Editing a minibinder against a Nocardia HIT domain protein

The target is a HIT domain-containing protein from Nocardia.

Target sequence: MSPVVHAGDLVLVTHRPADGEWARPGYLFVEPRRHVATLDLLDDAEMVAFARAVRSSMSVLRRVLEPAHVFTFVAGLSVAGVHLHQHIFTRPAGTARDVAWHDADFPGAPRIPASELDALCAELAAVWSADQ

Starting minibinder sequence: HFFEVLREKKKEILKIAKENLSKEDYSLFRFYFNVFIEDNIPHMDLSDEKKIALLNKAVADFKAYIKKGGEDLEEYIEGEIESMEDLANALAAQ

A model of the two together, with the target as the first chain:
């Protein structure tokens, strides 16, 4: 189950779920509520809401986790039935320079207990709401 | 149900990848697995049974790739993404 950070009228923002007993903090998905596969299928209102959610996702991650960088991408592959999601994730402060930009789960990456993930997402949600 | 199977299969496939791939290739494989398998399959409009079938295919294909010598991981990943997409589309049509 992916914890919710923000539930808008047109978009939903969730955190990547815990992996067993541990969670990798600071990995979000922005997705439209309507079941569509690719960005070019969003209407104007959805595109605006989506883009604002991406902007807000990056902002709250920077403020709460103070990462070295926030990276974002859409993988671009459309598979029938795959719901569009944009990846937004943190590169932690102090990450070794030879860790590839895309390697979010590198061996030394921060982990928190799975039981603490909901509290982190509530904190992100509170910061999100304060910025509106 | 799906997430329990995913957790078990993830441990298995990452152990095989760590034991058989260079440090650089293992990093690339983790990215591929996280993004195209672990994050992507839950976002598919498929039953848990069909999602598990996709996951089992991904694990079986990687084991076969390693058994054949494990060369050119990037080419394997590109082909695997395409074949997983084909199977996902076929399962969605059922």
């Amino acid at each position: 189950m992916s914890p919710v950070v923000h539930a808008g009228d047109l978009v939903l923002v969730t955190h990547r779920p815990a992996d067993g007993e541990w969670a990798r903090p600071g990995y979000l998905f922005v997705e439209p509520r309507r079941h569509v596969a690719t960005l070019d299928l969003l209407d104007d209102a959805e595109m605006v809401a989506f883009a604002r959610a991406v902007r807000s996702s990056m902002s709250v991650l920077r403020r709460v986790l103070e990462p070295a960088h926030v990276f974002t991408f859409v993988a671009g592959l459309s598979v029938a039935g795959v719901h569009l999601h944009q990846h937004i994730f943190t590169r932690p402060a102090g990450t070794a320079r030879d860790v590839a930009w895309h390697d979010a789960d590198f061996p030394g990456a921060p982990r928190i207990p799975a039981s603490e993930l909901d509290a982190l997402c509530a904190e992100l949600a509170a910061v999100w709401s304060a910025d509106q | 149900h799906f997430f329990e199977v995913l957790r078990e299969k993830k441990k298995e496939i990452l152990k095989i990848a760590k034991e058989n791939l260079s440090k650089e290739d293992y990093s690339l494989f983790r990215f591929y697995f996280n993004v195209f398998i672990e994050d992507n399959i839950p976002h598919m409009d498929l039953s848990d049974e069909k999602k598990i079938a996709l996951l089992n295919k991904a694990v079986a294909d990687f084991k076969a790739y390693i058994k054949k010598g494990g060369e050119d991981l990037e080419e394997y990943i590109e082909g695997e993404i395409e074949s997983m997409e084909d199977l996902a589309n076929a399962l969605a049509a059922q």

All structures and outcomes here come from computation, and none has been measured in an experiment.

Q: In the binder, Arg30 on helix 2 forms a salt bridge with target Asp103, while loop residue Asp45 rests against target His35 and shares a backbone hydrogen bond with target Gly81. What does p.Arg30Glu/p.Asp45Glu do?

A: The calculation strongly disfavors it and gives no reliable placement on the target, so the starting sequence remains the working design. Putting a negative charge beside Asp103 is a plausible cause, although the two edits cannot be separated here.

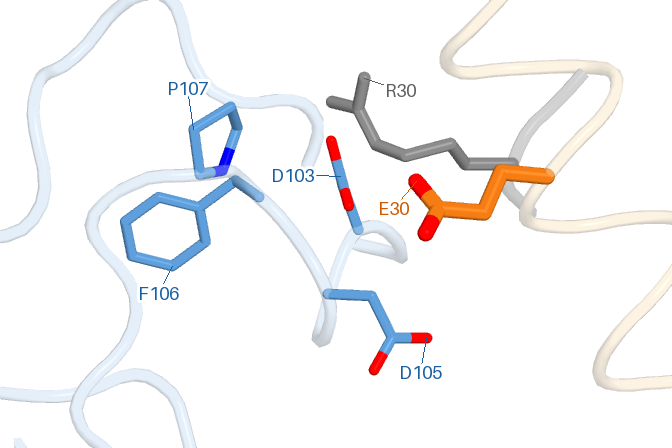
The p.Arg30Glu edit near target Asp103, Asp105, Phe106 and Pro107, with the old side chain in gray, the new one in orange and target residues in blue. Throughout, dashed lines are the polar contacts of just the one model drawn; a bond that most other predictions lack is treated as absent in the text.

Q: Binder Lys10, on helix 1, lies against target Asp19 and pairs with its charge. How does p.Lys10Tyr fare?

A: This design is strongly disfavored and is dropped. Its position on the target is uncertain, but a neutral ring cannot make a salt bridge, which suggests that the lysine's charge matters.

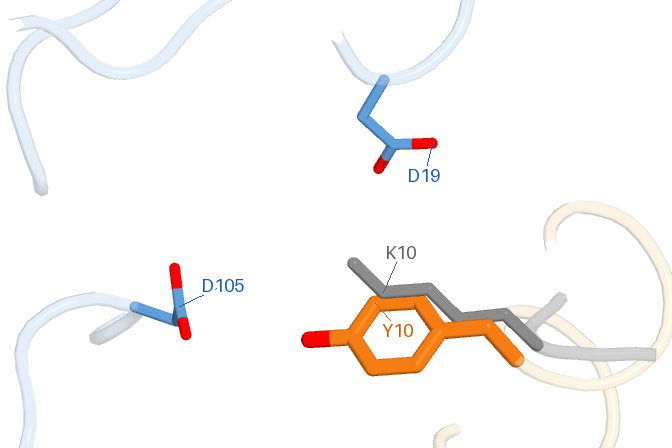
The p.Lys10Tyr edit with target Asp19 and Asp105.

Q: Binder Ser27 on helix 2 hydrogen bonds to target Asp103, and binder Glu85 on helix 4 only grazes target Ser78 and Val79. What happens with p.Ser27Lys/p.Glu85Leu?

A: The pair is disfavored by the calculation and is not kept. No dependable contacts emerge. Lysine might seem a natural partner for an aspartate, but it may be too long for a spot where serine already reaches. The leucine could equally be responsible.

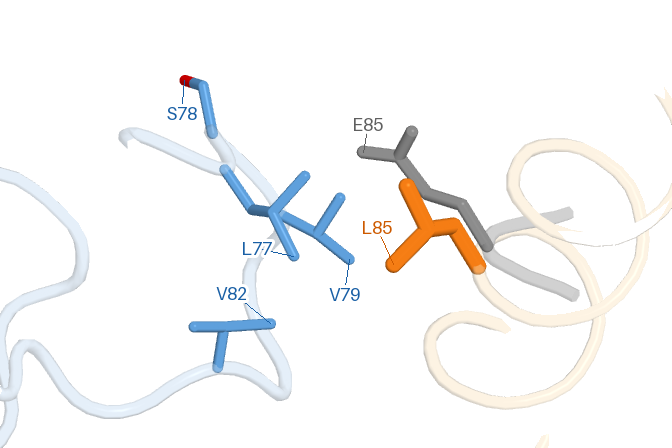
The p.Glu85Leu edit with target Leu77, Ser78, Val79 and Val82.

Q: Binder Phe31 on helix 2 sits against target Phe73 and His102, and binder Asp45 meets target His35 and Gly81. What about p.Phe31Tyr/p.Asp45Thr?

A: The calculation disfavors it, leaving the working design unchanged. The complex is too uncertain to read. An added hydroxyl may fit poorly among the target's rings, or a branched threonine may shift the binder's loop.

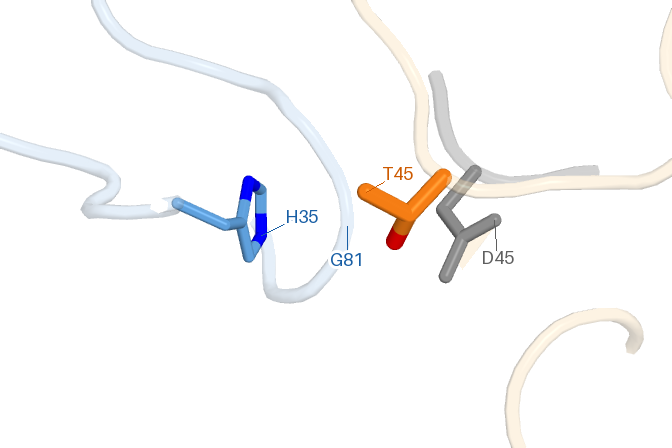
The p.Asp45Thr edit with target His35 and Gly81.

Q: What does p.Arg30Tyr do alone, replacing the arginine that pairs with target Asp103?

A: It is strongly disfavored and set aside. The binder finds no convincing placement, and since nothing else changes, the cost belongs to position 30. Loss of the salt bridge is the likely reason.

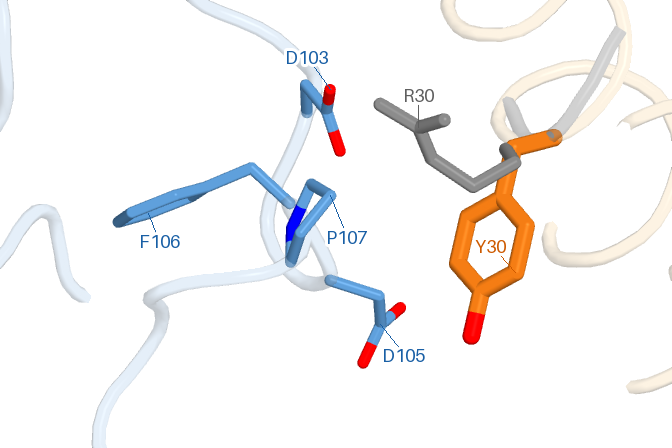
The p.Arg30Tyr edit with target Asp103, Asp105, Phe106 and Pro107.

Q: And p.Arg30Lys, which offers target Asp103 a different positive side chain?

A: Lysine is disfavored too, though less severely than tyrosine, so Arg30 stays. Its contacts cannot be trusted, but the milder penalty suggests that charge supplies part of what is needed. Arginine's longer reach and broad guanidinium group may supply the rest.

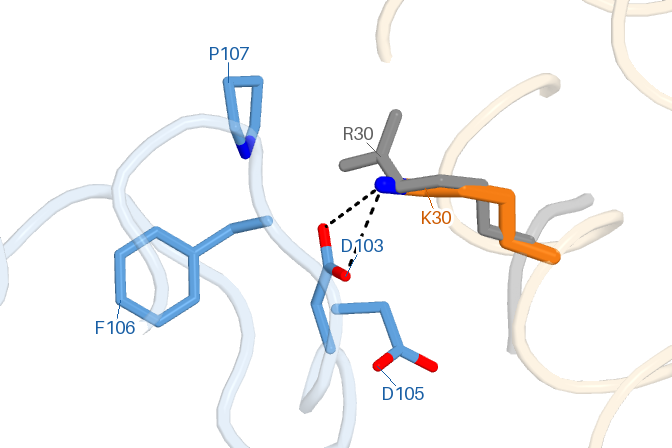
The p.Arg30Lys edit with target Asp103, Asp105, Phe106 and Pro107.

Q: Binder Lys10 pairs with target Asp19, and binder Val35 on helix 2 nestles against target Phe73 and His87. How does p.Lys10Asn/p.Val35Trp compare?

A: Strongly disfavored by the calculation, it is discarded. No clear bound arrangement is predicted. Asparagine gives up the positive charge, and tryptophan may be too large for the space valine occupies, so either could contribute.

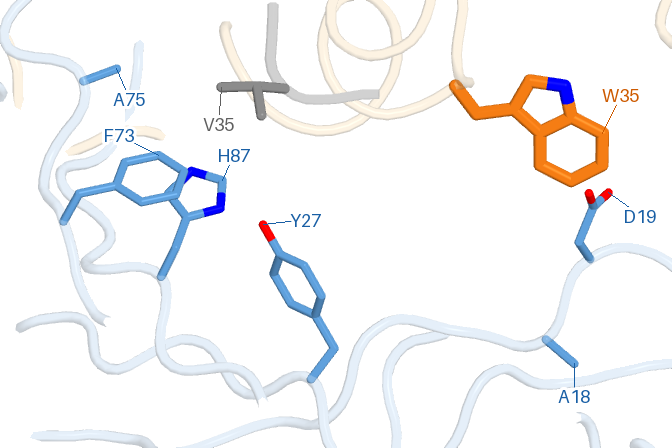
The p.Val35Trp edit laid onto the working design's pose, with target Tyr27, Phe73, Ala75 and His87.

Q: Binder Asn34 on helix 2 makes only glancing contact with target Arg16 and Asp105. What follows from p.Asn34Ile?

A: The calculation strongly disfavors the edit, and Asn34 is retained. The binder's placement becomes uncertain, and the faint original contacts do not explain so large an effect. Perhaps a hydrophobic side chain sits badly between charged neighbors.

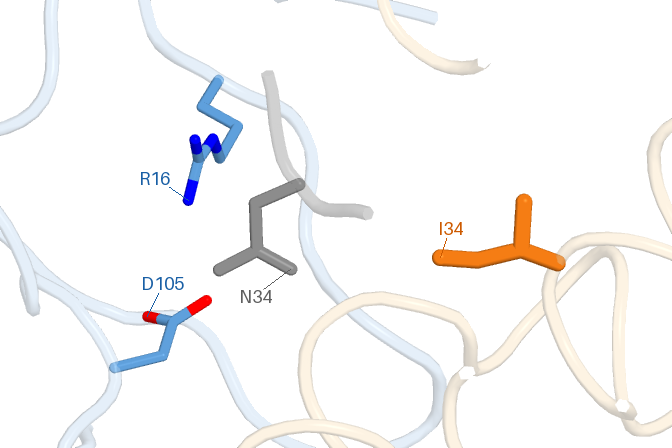
The p.Asn34Ile edit laid onto the working design's pose, with target Arg16 and Asp105.

Q: Binder Glu85 brushes target Ser78 and Val79. What is the effect of p.Glu85Ile on its own?

A: It is disfavored, and the starting sequence is still the working design. There is no trustworthy complex to explain why. Both designs with a hydrophobic residue here lose ground, hinting that the position prefers a polar one.

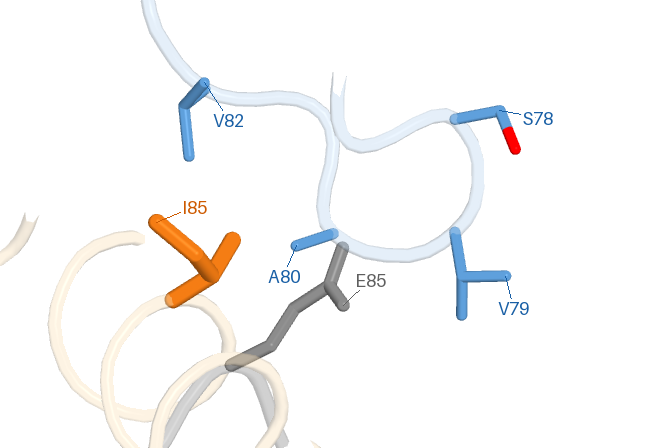
The p.Glu85Ile edit with target Ser78, Val79, Ala80 and Val82.

Q: Binder Lys11 on helix 1 has no lasting contact with the target, and binder Asn40 on helix 2 just reaches target Val82 and His85. What does p.Lys11Gln/p.Asn40Asp do?

A: This design is favored by the calculation and becomes the working design. Gln11 stays out of the interface, while Asp40 settles against target Gly76 and hydrogen bonds to target His85 and the backbone of target Leu77. A carboxylate accepts hydrogen bonds at both oxygens, which may suit this loop better than an amide does. That makes Asp40 the likelier contributor, though neither edit is tested alone.

Nearby, binder Val35 gains contact with target Ala75, and binder Phe36 moves from target Ala75 to Gly76. Binder Lys10 loses its packing against target Asp19, as does binder Asn89 against target Ala80.

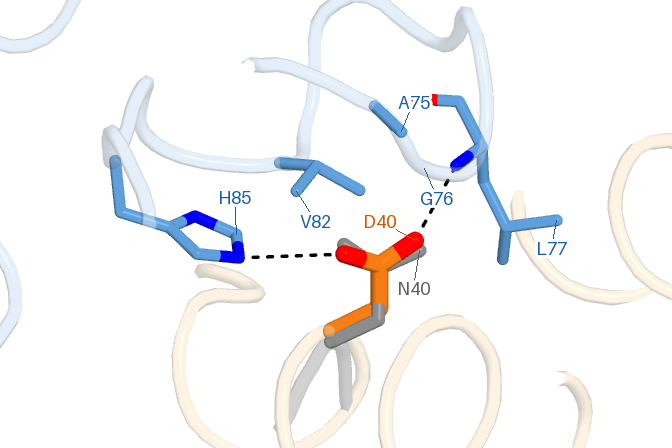
The p.Asn40Asp edit with target Ala75, Gly76, Leu77, Val82 and His85.

Q: Binder Phe36 on helix 2 now covers target Gly76 and Leu77, and binder Asp45 keeps its backbone bond to target Gly81. How does p.Phe36Val/p.Asp45Thr fare?

A: The calculation disfavors the pair, so neither edit carries forward. Thr45 keeps the backbone bond and touches target His35, and binder Asp40 gains contact with target Val82. However, Val36 reaches only Leu77, and binder Val35 loses target Ala75 and His87. Removing the large ring may loosen helix 2, but Thr45 appears in another disfavored design and may share the blame.

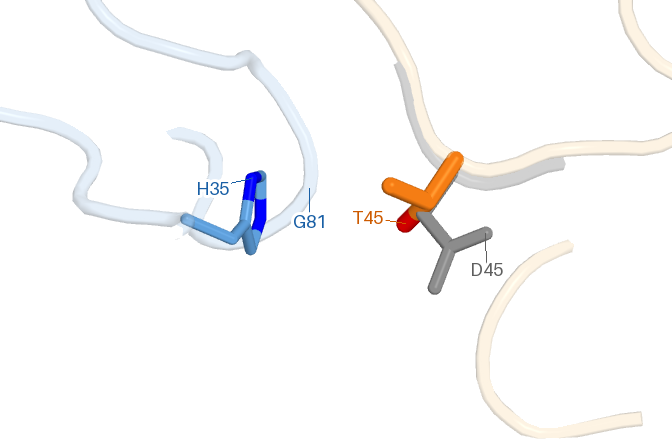
The p.Asp45Thr edit beside target His35 and Gly81.

Q: The ring of binder Phe31 leans on target Phe73 and His102. What happens with p.Phe31Gln?

A: The edit is strongly disfavored and is dropped. Gln31 still touches His102 and even hydrogen bonds to it, and binder Arg30 gains a bond to the backbone of target Asp105. But position 31 loses Phe73, binder Val35 loses target Ala75 and His87, and binder Phe36 loses target Gly76. New hydrogen bonds apparently cannot make up for weaker packing across this patch.

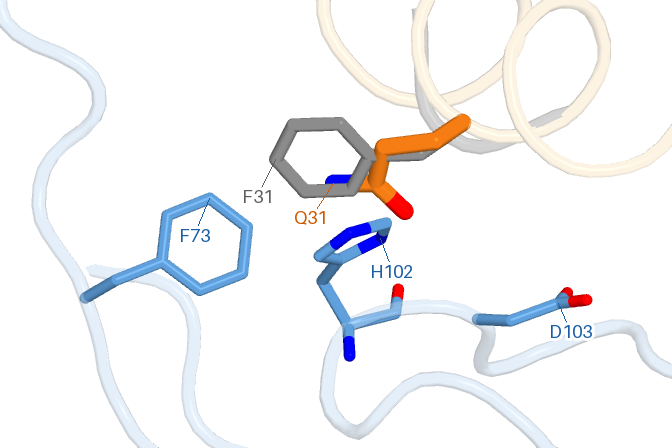
The p.Phe31Gln edit with target Phe73, His102 and Asp103.

Q: Binder Arg30 pairs with target Asp103 and now touches target Pro107. Binder Asp39 on helix 2 forms a salt bridge with target Arg16 and lies against target Phe29 and His87. What about p.Arg30Tyr/p.Asp39Gln?

A: The calculation strongly disfavors this design, and the working design stands. No reliable complex is predicted. Both edits remove a charge used in a salt bridge, but Tyr30 was already costly alone, so little can be concluded about Gln39.

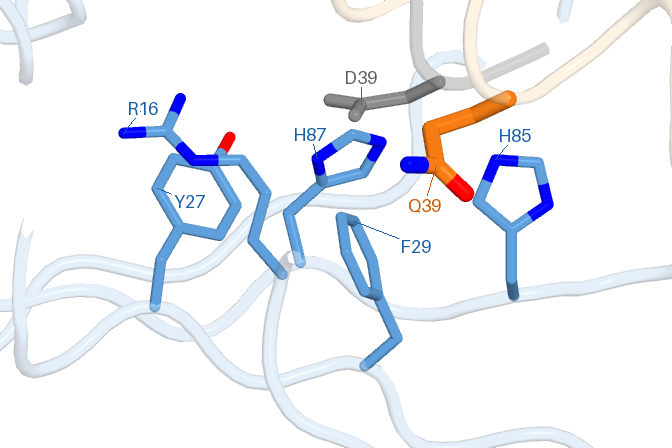
The p.Asp39Gln edit with target Arg16, Tyr27, Phe29, His85 and His87.

Q: Binder Val35 contacts target Phe73, Ala75 and His87, while binder Arg30 meets target Asp103 and Pro107. What comes of p.Arg30Lys/p.Val35Asp?

A: It is strongly disfavored and goes no further. The binder's location is again unclear. Lys30 was disfavored on its own earlier, and burying a carboxylate in valine's largely nonpolar surroundings probably adds to the cost.

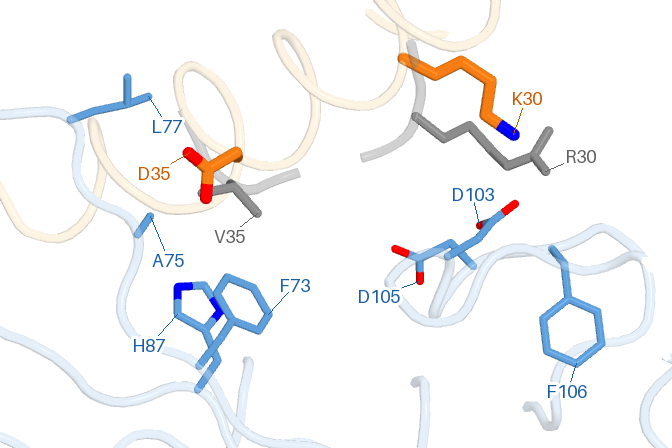
The p.Arg30Lys/p.Val35Asp edits with target Phe73, Ala75, His87, Asp103 and Asp105.

Q: How does p.Asp39Tyr fare, changing only the binder residue that pairs with target Arg16 and touches target Phe29 and His87?

A: The calculation strongly disfavors it, so Asp39 remains. Tyrosine lies against the same target residues but makes no salt bridge. Binder Val35 also loses target His87, and binder Asn89 loses target Val79. Binder Glu38 is no longer close to the like charge of target Asp19, yet any relief is evidently too small. The charge pair with Arg16 seems to matter more than added bulk.

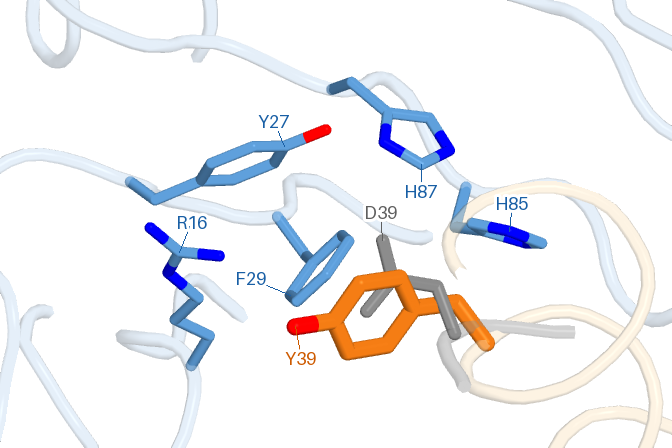
The p.Asp39Tyr edit with target Arg16, Tyr27, Phe29, His85 and His87.

Q: Binder His43, at the end of helix 2, touches target Phe29, His83 and His85, hydrogen bonds to target Glu31, and shares a backbone bond with His83. What does p.His43Arg do?

A: Favored by the calculation, this edit joins the working design. Arg43 keeps the backbone bond and the packing against Phe29 and His85, and its link to Glu31 becomes a salt bridge. A full positive charge facing that glutamate probably explains the gain. Binder Lys10 also regains packing against target Asp19, although binder Val35 loses target Ala75, and binder Glu85 loses contacts it had acquired with target Leu77 and Ser78.

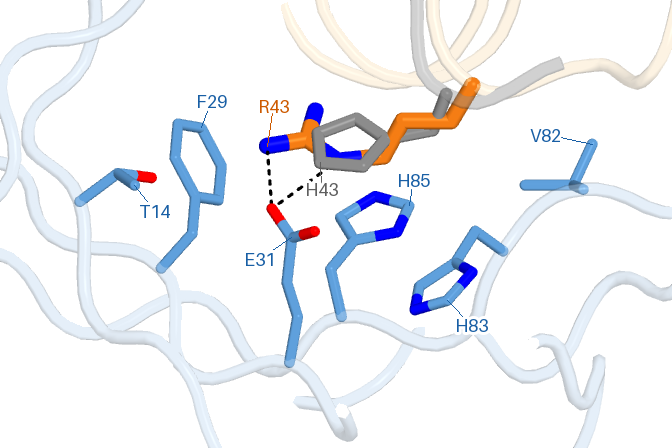
The p.His43Arg edit with target Phe29, Glu31, His83 and His85.

Q: Binder Asp72 sits in a loop with no persistent target contact, and binder Ile81 on helix 4 skims target Leu77. What happens with p.Asp72Pro/p.Ile81Lys?

A: The calculation favors the pair, and both edits are kept. Pro72 makes no lasting target contact, while Lys81 rests against Leu77, presumably through the hydrocarbon part of its side chain. Binder Glu85 now lies against target Leu77 and Ser78 and hydrogen bonds to the Ser78 backbone. Lysine may help seat helix 4 and proline may stiffen the loop, but their shares cannot be separated.

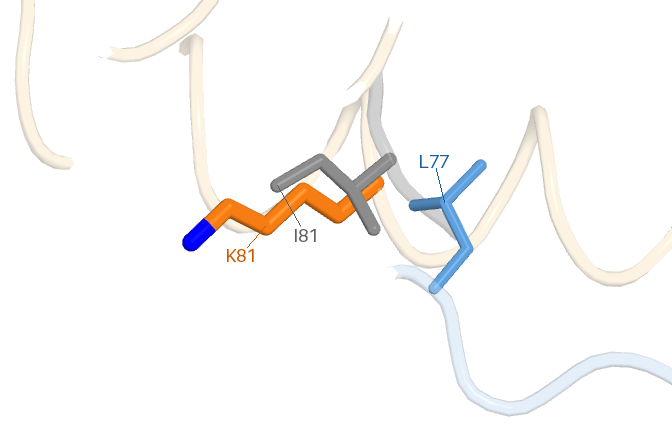
The p.Ile81Lys edit with target Leu77.

The best design overall carries p.Lys11Gln/p.Asn40Asp/p.His43Arg/p.Asp72Pro/p.Ile81Lys. The calculation strongly favors it over the start and predicts its interface with confidence.

Final sequence: HFFEVLREKKQEILKIAKENLSKEDYSLFRFYFNVFIEDDIPRMDLSDEKKIALLNKAVADFKAYIKKGGEPLEEYIEGEKESMEDLANALAAQ

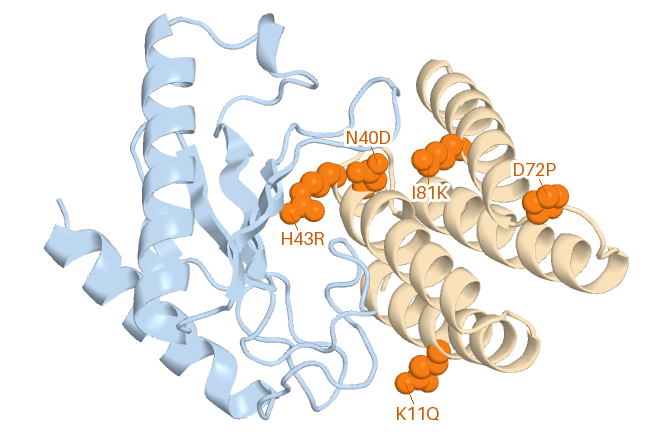
The whole final complex, with the target in pale blue, the binder in pale orange and the side chains that differ from the start as orange spheres.

The predictions favor a binder whose helix 2 lays a hydrophobic patch on the target: phenylalanine at 31 against target Phe73 and His102, a compact valine at 35 against target Phe73 and His87, and phenylalanine at 36 over target Gly76 and Leu77. Matched charges surround that patch, with binder Lys10, Arg30, Asp39 and Arg43 facing target Asp19, Asp103, Arg16 and Glu31, respectively. The evidence is most direct at these charged positions and at 31, where single edits isolate the effect.

Along the target loop from Gly76 to His85, the favored design uses hydrogen bond acceptors at binder Asp40 and Glu85, backbone bonds from binder positions 43 and 45, and the long side chain of binder Lys81. The predictions argue against removing the salt bridges, exchanging binder Arg30 even for lysine, trading the ring at 31 for a polar side chain, or placing isoleucine at binder positions 34 or 85. Bulk or charge at 35, a smaller residue at 36 and lysine in place of binder Ser27 also look risky, though those warnings rest on paired edits.